# Side chains at a minibinder's interface with SepF

The target was the cell division protein SepF from Frankiaceae.

Target sequence: MDATTPRKARARATVPTVAPTTYDDFRQPVDRLCDGIPMLVDFDHGGEQLERRFLDFAAGAVYALSGHIERIAPHAYLLVPSGVDLPPEDVHHLRERHLARRHSPAPGISVRRF

Starting binder: MSERLRRALDELARLVEPYPNFRPLFEKHRRKVESDPDPKKALLNLISTAAAYLEGKEDEILAIKRRVQQ

The predicted pose of the binder on its target:
Amino acid sequence: MDATTPRKARARATVPTVAPTTYDDFRQPVDRLCDGIPMLVDFDHGGEQLERRFLDFAAGAVYALSGHIERIAPHAYLLVPSGVDLPPEDVHHLRERHLARRHSPAPGISVRRF
Amino acid sequence: MSERLRRALDELARLVEPYPNFRPLFEKHRRKVESDPDPKKALLNLISTAAAYLEGKEDEILAIKRRVQQ
Repeated sequence: MDATTPRKARARATVPTVAPTTYDDFRQPVDRLCDGIPMLVDFDHGGEQLERRFLDFAAGAVYALSGHIERIAPHAYLLVPSGVDLPPEDVHHLRERHLARRHSPAPGISVRRF
Repeated sequence: MSERLRRALDELARLVEPYPNFRPLFEKHRRKVESDPDPKKALLNLISTAAAYLEGKEDEILAIKRRVQQ
């Protein structure tokens, strides 16, 4: 196989996503935040009580770690570590991708051109 | 910290006031902003965190954010 098909560099523009279903699932976002890795935390399927507890927890975590939280869509939160700048276009793409995935409950005529 | 940043922080504090679970943590964030070597950036980050917590207040928070950015 020809080596002219390099690894895609999109990994550096990809933000990992977790969808917590239990309190134990809050550890992964904090671990990534400590490592300086932004995380998208998705409560689209989750309950409001778990989401609320996460926000209380995460607000404390970003205080301690000098990061911040951005709500990119309803029930979807981006944890941003200290010293990490995500370009506005990357944030916009994250929001658009997340909303398209969430807000297409009836598969329409949309053609997936990948 | 400039008077403009302090006014923005005070305005944000008033939006936080009705949220008893966030208010004590917000006060810790506020003190960190006031002592930060870059208080404008720290305040912008706090505004984003508050916007995530205070669902439904986006227009009011965006007005504060715009004032800080100018």

All structures and outcomes here were computed rather than measured, with each effect judged by comparing predicted interfaces.

## The helices facing target I69 and Y63

Trial 1 was T49→A in the binder's third helix: a far worse predicted binder than the start. The threonine had rested against target I69 and hydrogen-bonded to its backbone, alongside a main-chain bond between the two residues. Alanine lacks the hydroxyl and some of the bulk, which may be why the variant could not be placed reliably on SepF.

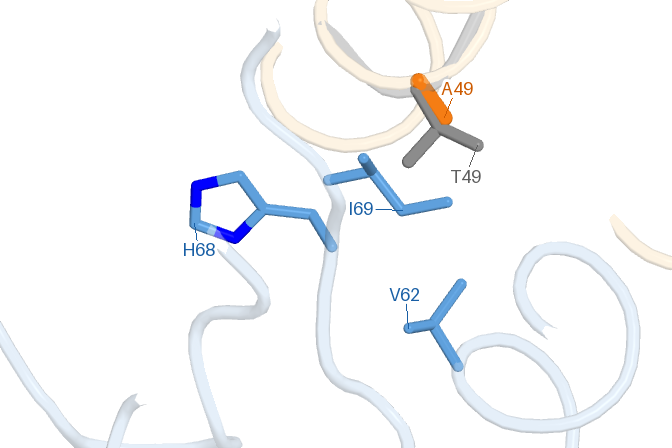
T49→A laid onto the earlier pose, with the old side chain gray, the new one orange, and target V62, H68 and I69 blue. Here and below, any dashes link polar atoms that lie close in one sampled model; only those that persist from model to model count as bonds in the text.

Trial 2 put K32→H and E58→D on the binder: predicted binding down against the running best. K32 had lain along target Y63, hydrogen-bonding to its backbone and to S66, while binder E58 formed a salt bridge with target R71. No dependable complex emerged. Both replacements are shorter and may have fallen short of their partners, but their effects could not be separated.

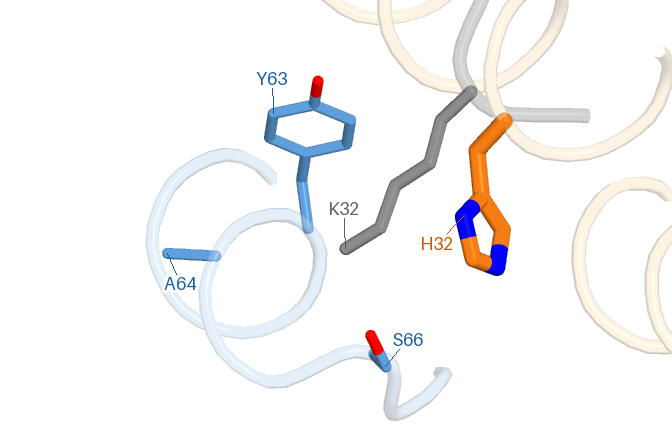
K32→H beside target Y63, A64 and S66.

In trial 3, the K28→A substitution in the second helix greatly enhanced predicted affinity and was carried forward. Lysine and alanine both touched target Y63, so the contacts alone did not explain the gain. Perhaps a methyl group served the ring well enough without the cost of confining a long, charged chain.

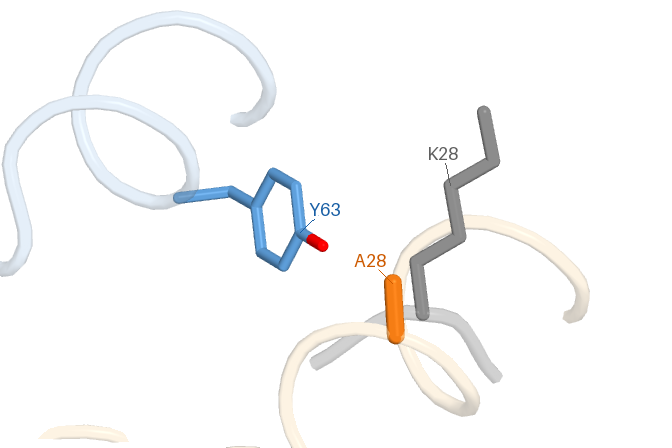
K28→A next to target Y63.

The variant in trial 4, with L25→I and D59→E, was expected to bind more tightly than the running best, and both mutations were kept. Isoleucine met the same target patch as leucine, formed by A59, G60 and Y63. Binder position 59 made no lasting contact with either side chain. A better hydrophobic fit at 25 is plausible, although neither mutation was tried alone.

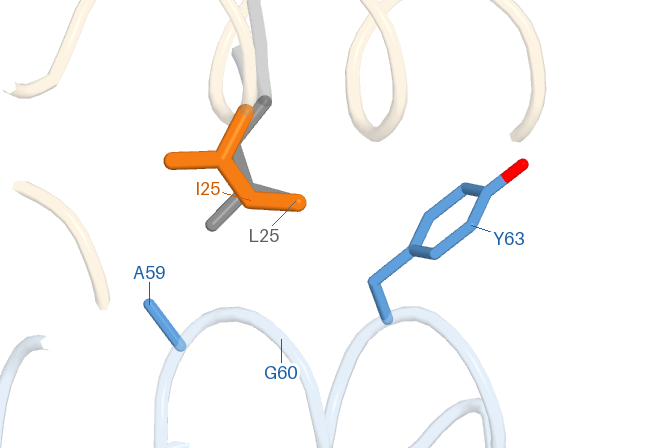
L25→I against target A59, G60 and Y63.

## The third helix and the target's strand

Trial 5 combined N45→Y and E58→D: a much poorer binder in the prediction, with no convincing placement. N45 had leaned on target H68 and hydrogen-bonded to it, and E58 had paired with target R71. The tyrosine may have crowded the strand, the aspartate may have weakened the salt bridge, or both.

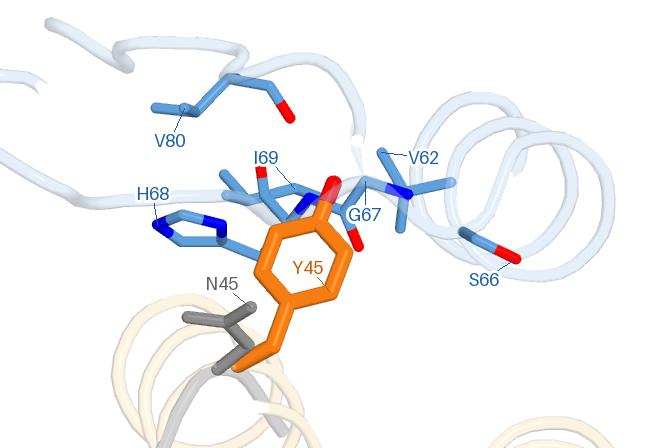
N45→Y laid onto the earlier pose, with target H68 and neighbours including S66, G67 and I69.

With A52→Y and Y53→F on the binder in trial 6, modelled binding fell far below the running best. A52 had nestled among target I69, R71 and Y77, while Y53 covered target L55 and D56 and hydrogen-bonded to the latter. The variant's position was uncertain. It put a ring where space was probably tight and removed a bonding hydroxyl, and either could have been costly.

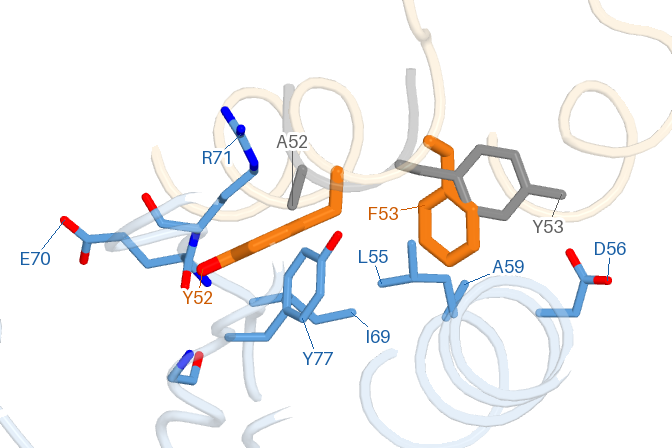
A52→Y and Y53→F laid onto the earlier pose, among target residues including L55, D56, I69, R71 and Y77.

In trial 7, the T49→A substitution, now made on the updated running best, sharply reduced predicted affinity. As before, the threonine had hugged target I69 and bonded to its backbone, and the alanine variant found no trustworthy placement. The intervening gains apparently could not replace this attachment to the strand.

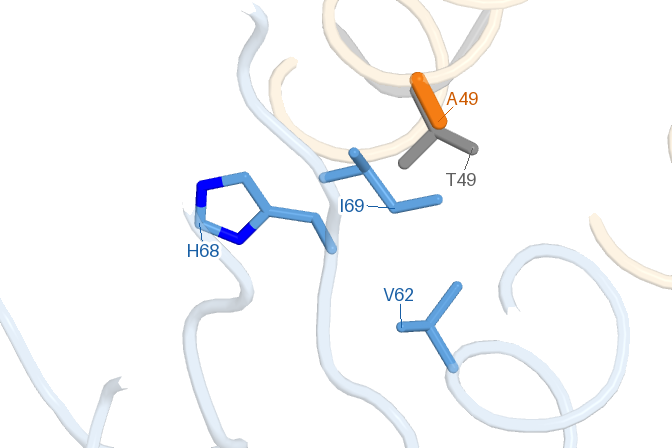
T49→A laid onto the earlier pose, near target V62, H68 and I69.

## The second helix and the loop near target R71

The H29→T variant of trial 8 was expected to bind about as well as the running best, and was not adopted. Histidine had contacted target V62 and Y63 and hydrogen-bonded to the backbone of A59, whereas threonine only grazed Y63. Binder I25 also lost target G60, but binder F22 settled against target A59, which may have offset the losses.

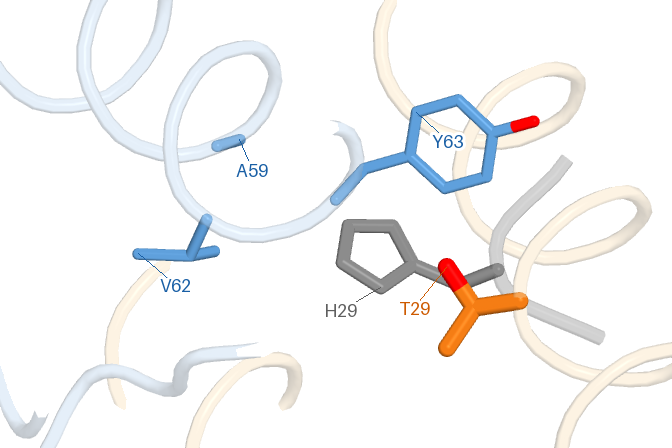
H29→T with target A59, V62 and Y63.

Trial 9 paired K32→T with E55→F: a far weaker binder, as computed. Threonine gave up the lysine's hydrogen bonds to target Y63 and S66 and scarcely reached Y63. In the binder's loop, phenylalanine traded a salt bridge with target R71 for packing against E51, L55 and R71. Binder F22 gained contact with target A59, but binder I25 left target G60 and Y63, and binder H29 lost its hydrogen bond. The new packing seemingly could not make up for a loosened second helix and the missing charge pair.

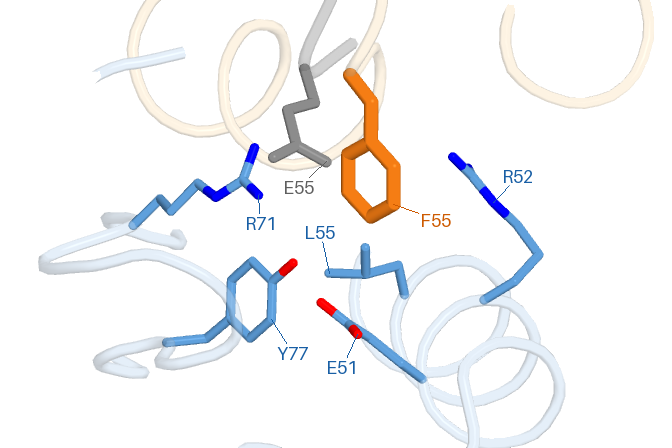
E55→F among target E51, R52, L55, R71 and Y77.

Trial 10 placed F22→Y on the binder: predicted binding up, making this the new running best. Phenylalanine had only brushed target A59, while tyrosine sat against it. No hydrogen bond to the target appeared for the new hydroxyl, so closer packing is the likelier explanation. The gain came even though binder H29 lost its bond to the backbone of target A59.

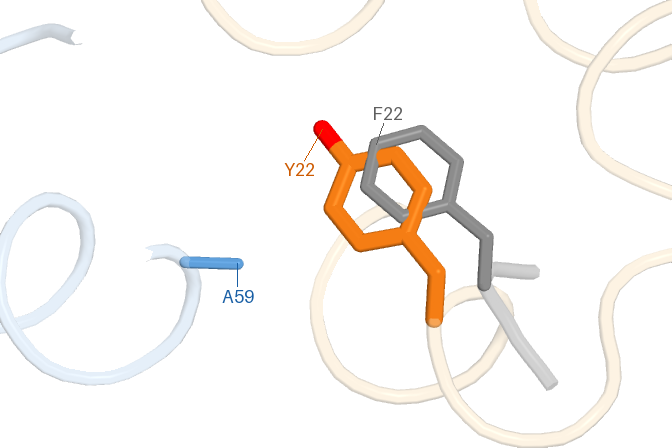
F22→Y beside target A59.

The I25→A substitution in trial 11 lowered computed affinity. Isoleucine had spanned target A59 and Y63, but alanine reached only A59. Unlike nearby position 28, this site seemed to need a larger hydrophobic group to cover the target's helix.

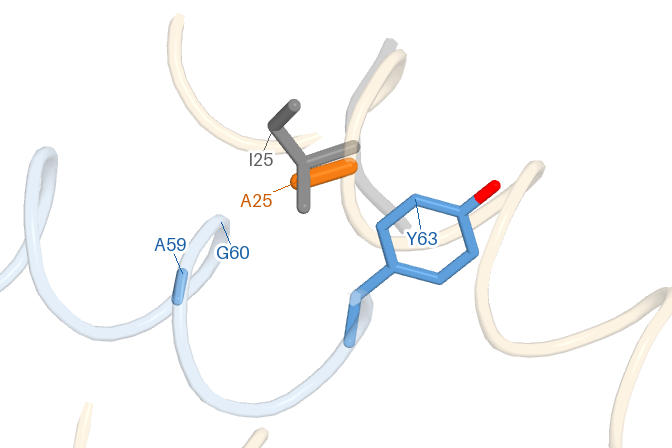
I25→A opposite target A59, G60 and Y63.

## Along the strand and around the rim

The S48→M variant of trial 12 was expected to bind much less tightly than the running best. The serine had sat just within reach of target H68, I69 and E70. With methionine, the binder adopted a different pose in which residue 48 had no persistent partner. There was probably too little room for a long side chain in the original arrangement.

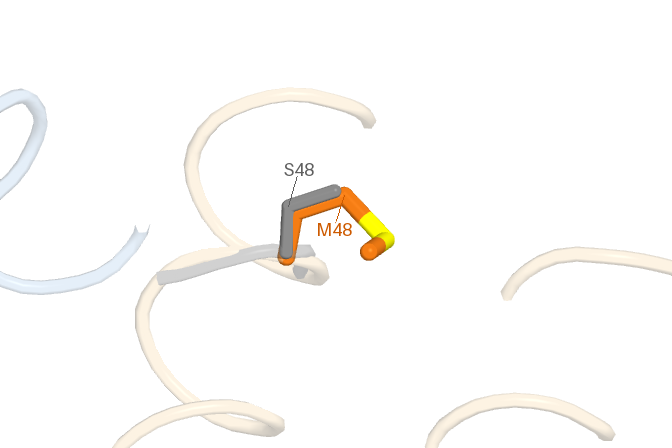
S48→M with the old binder laid onto the new pose, and no target residue near enough to draw.

Trial 13 was A52→D: a far worse predicted binder, for which no reliable complex was found. Alanine had fitted against target I69 and Y77, its backbone hydrogen-bonding to R71. That arginine might look like a partner for aspartate, but burying a carboxylate in a snug, largely nonpolar spot probably outweighed any attraction. A need for a small residue here would also fit trial 6.

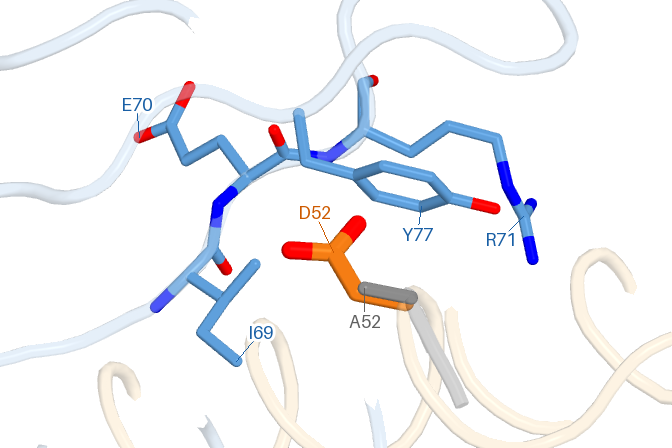
A52→D laid onto the earlier pose, with target I69, E70, R71 and Y77.

Trial 14 made N21→H and N45→T on the binder: modelled binding steeply down from the running best. Position 21 still only skimmed target D56, and position 45 still lay against target H68. The visible losses were elsewhere, as binder H29 parted from target V62 and binder K41 lost its salt bridge with target D85. The local contacts did not explain so large a drop or single out either mutation.

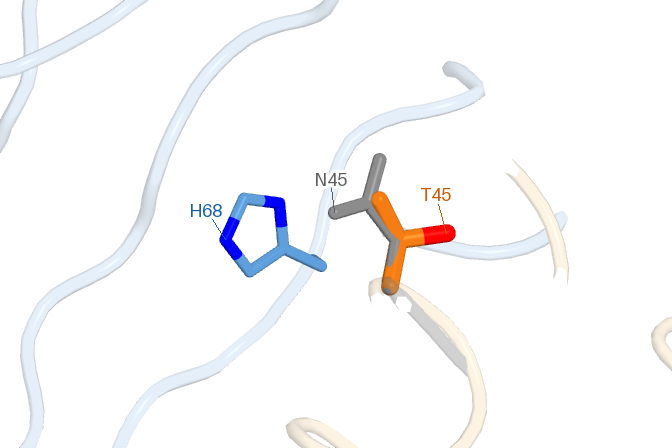
N45→T next to target H68.

In trial 15, the I25→R and K41→R substitutions together greatly reduced predicted affinity. R41 preserved the salt bridge with target D85. R25 stayed on target A59 and added a hydrogen bond to the backbone of D56, but gave up Y63, and binder H29 lost target V62. Losing hydrophobic cover over Y63 would echo trial 11, though a cost from K41→R could not be excluded.

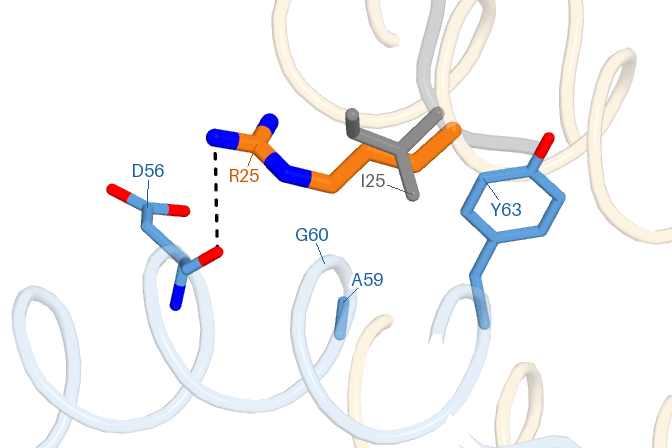
I25→R with target D56, A59, G60 and Y63.

The variant in trial 16, with E55→H and E58→V, was expected to bind far more weakly than the running best. By then E55 made only glancing contact with target R71, while E58 still held the salt bridge. The variant could not be positioned with any certainty. Removing both acids plausibly left the arginine without a complementary charge.

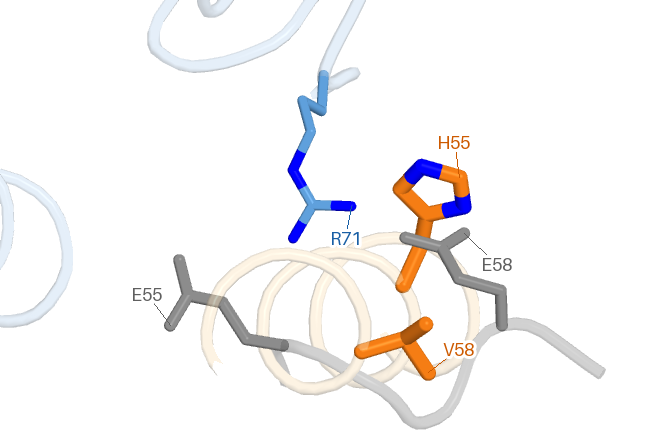
E55→H and E58→V laid onto the earlier pose, near target R71.

## The interface as a whole

The best design overall came from trial 10. It carried F22→Y, L25→I, K28→A and D59→E, gave a confidently modelled interface, and was predicted to bind far better than the start.

Final binder: MSERLRRALDELARLVEPYPNYRPIFEAHRRKVESDPDPKKALLNLISTAAAYLEGKEEEILAIKRRVQQ

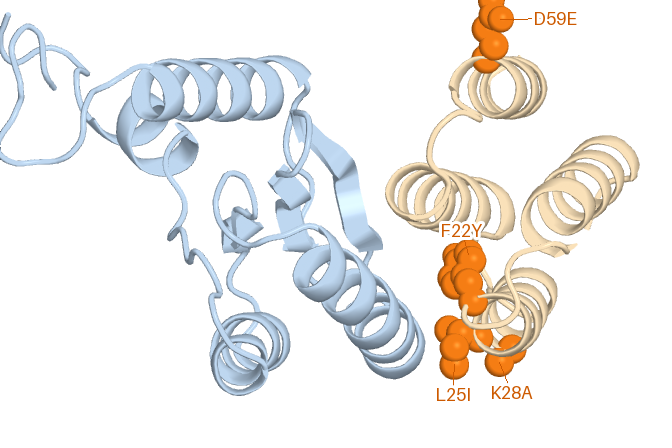
The final complex, with the target pale blue, the binder pale orange, and side chains that differ from the start as orange spheres.

Against the target helix bearing A59 and Y63, the predictions favor a binder with tyrosine at 22, a branched hydrophobic residue such as isoleucine at 25, and alanine over lysine at 28. They also favor keeping lysine at 32, long enough to hydrogen-bond to target Y63 and S66, while binder position 29 tolerated threonine. Against the strand around target I69, they favor threonine at 49 for hydrogen bonding and packing, flanked by small residues at 48 and 52.

Around these patches, the favored design kept binder N45 on target H68, binder Y53 bonded to target D56, and binder E58 paired with target R71. As with K32, the evidence for these came only from paired mutations. The changes to avoid, on these predictions, are bulk at 48, bulk or charge at 52, trimming 25 or 49 to alanine and, less certainly, putting a charge at 25 or shortening or removing the acid at 58.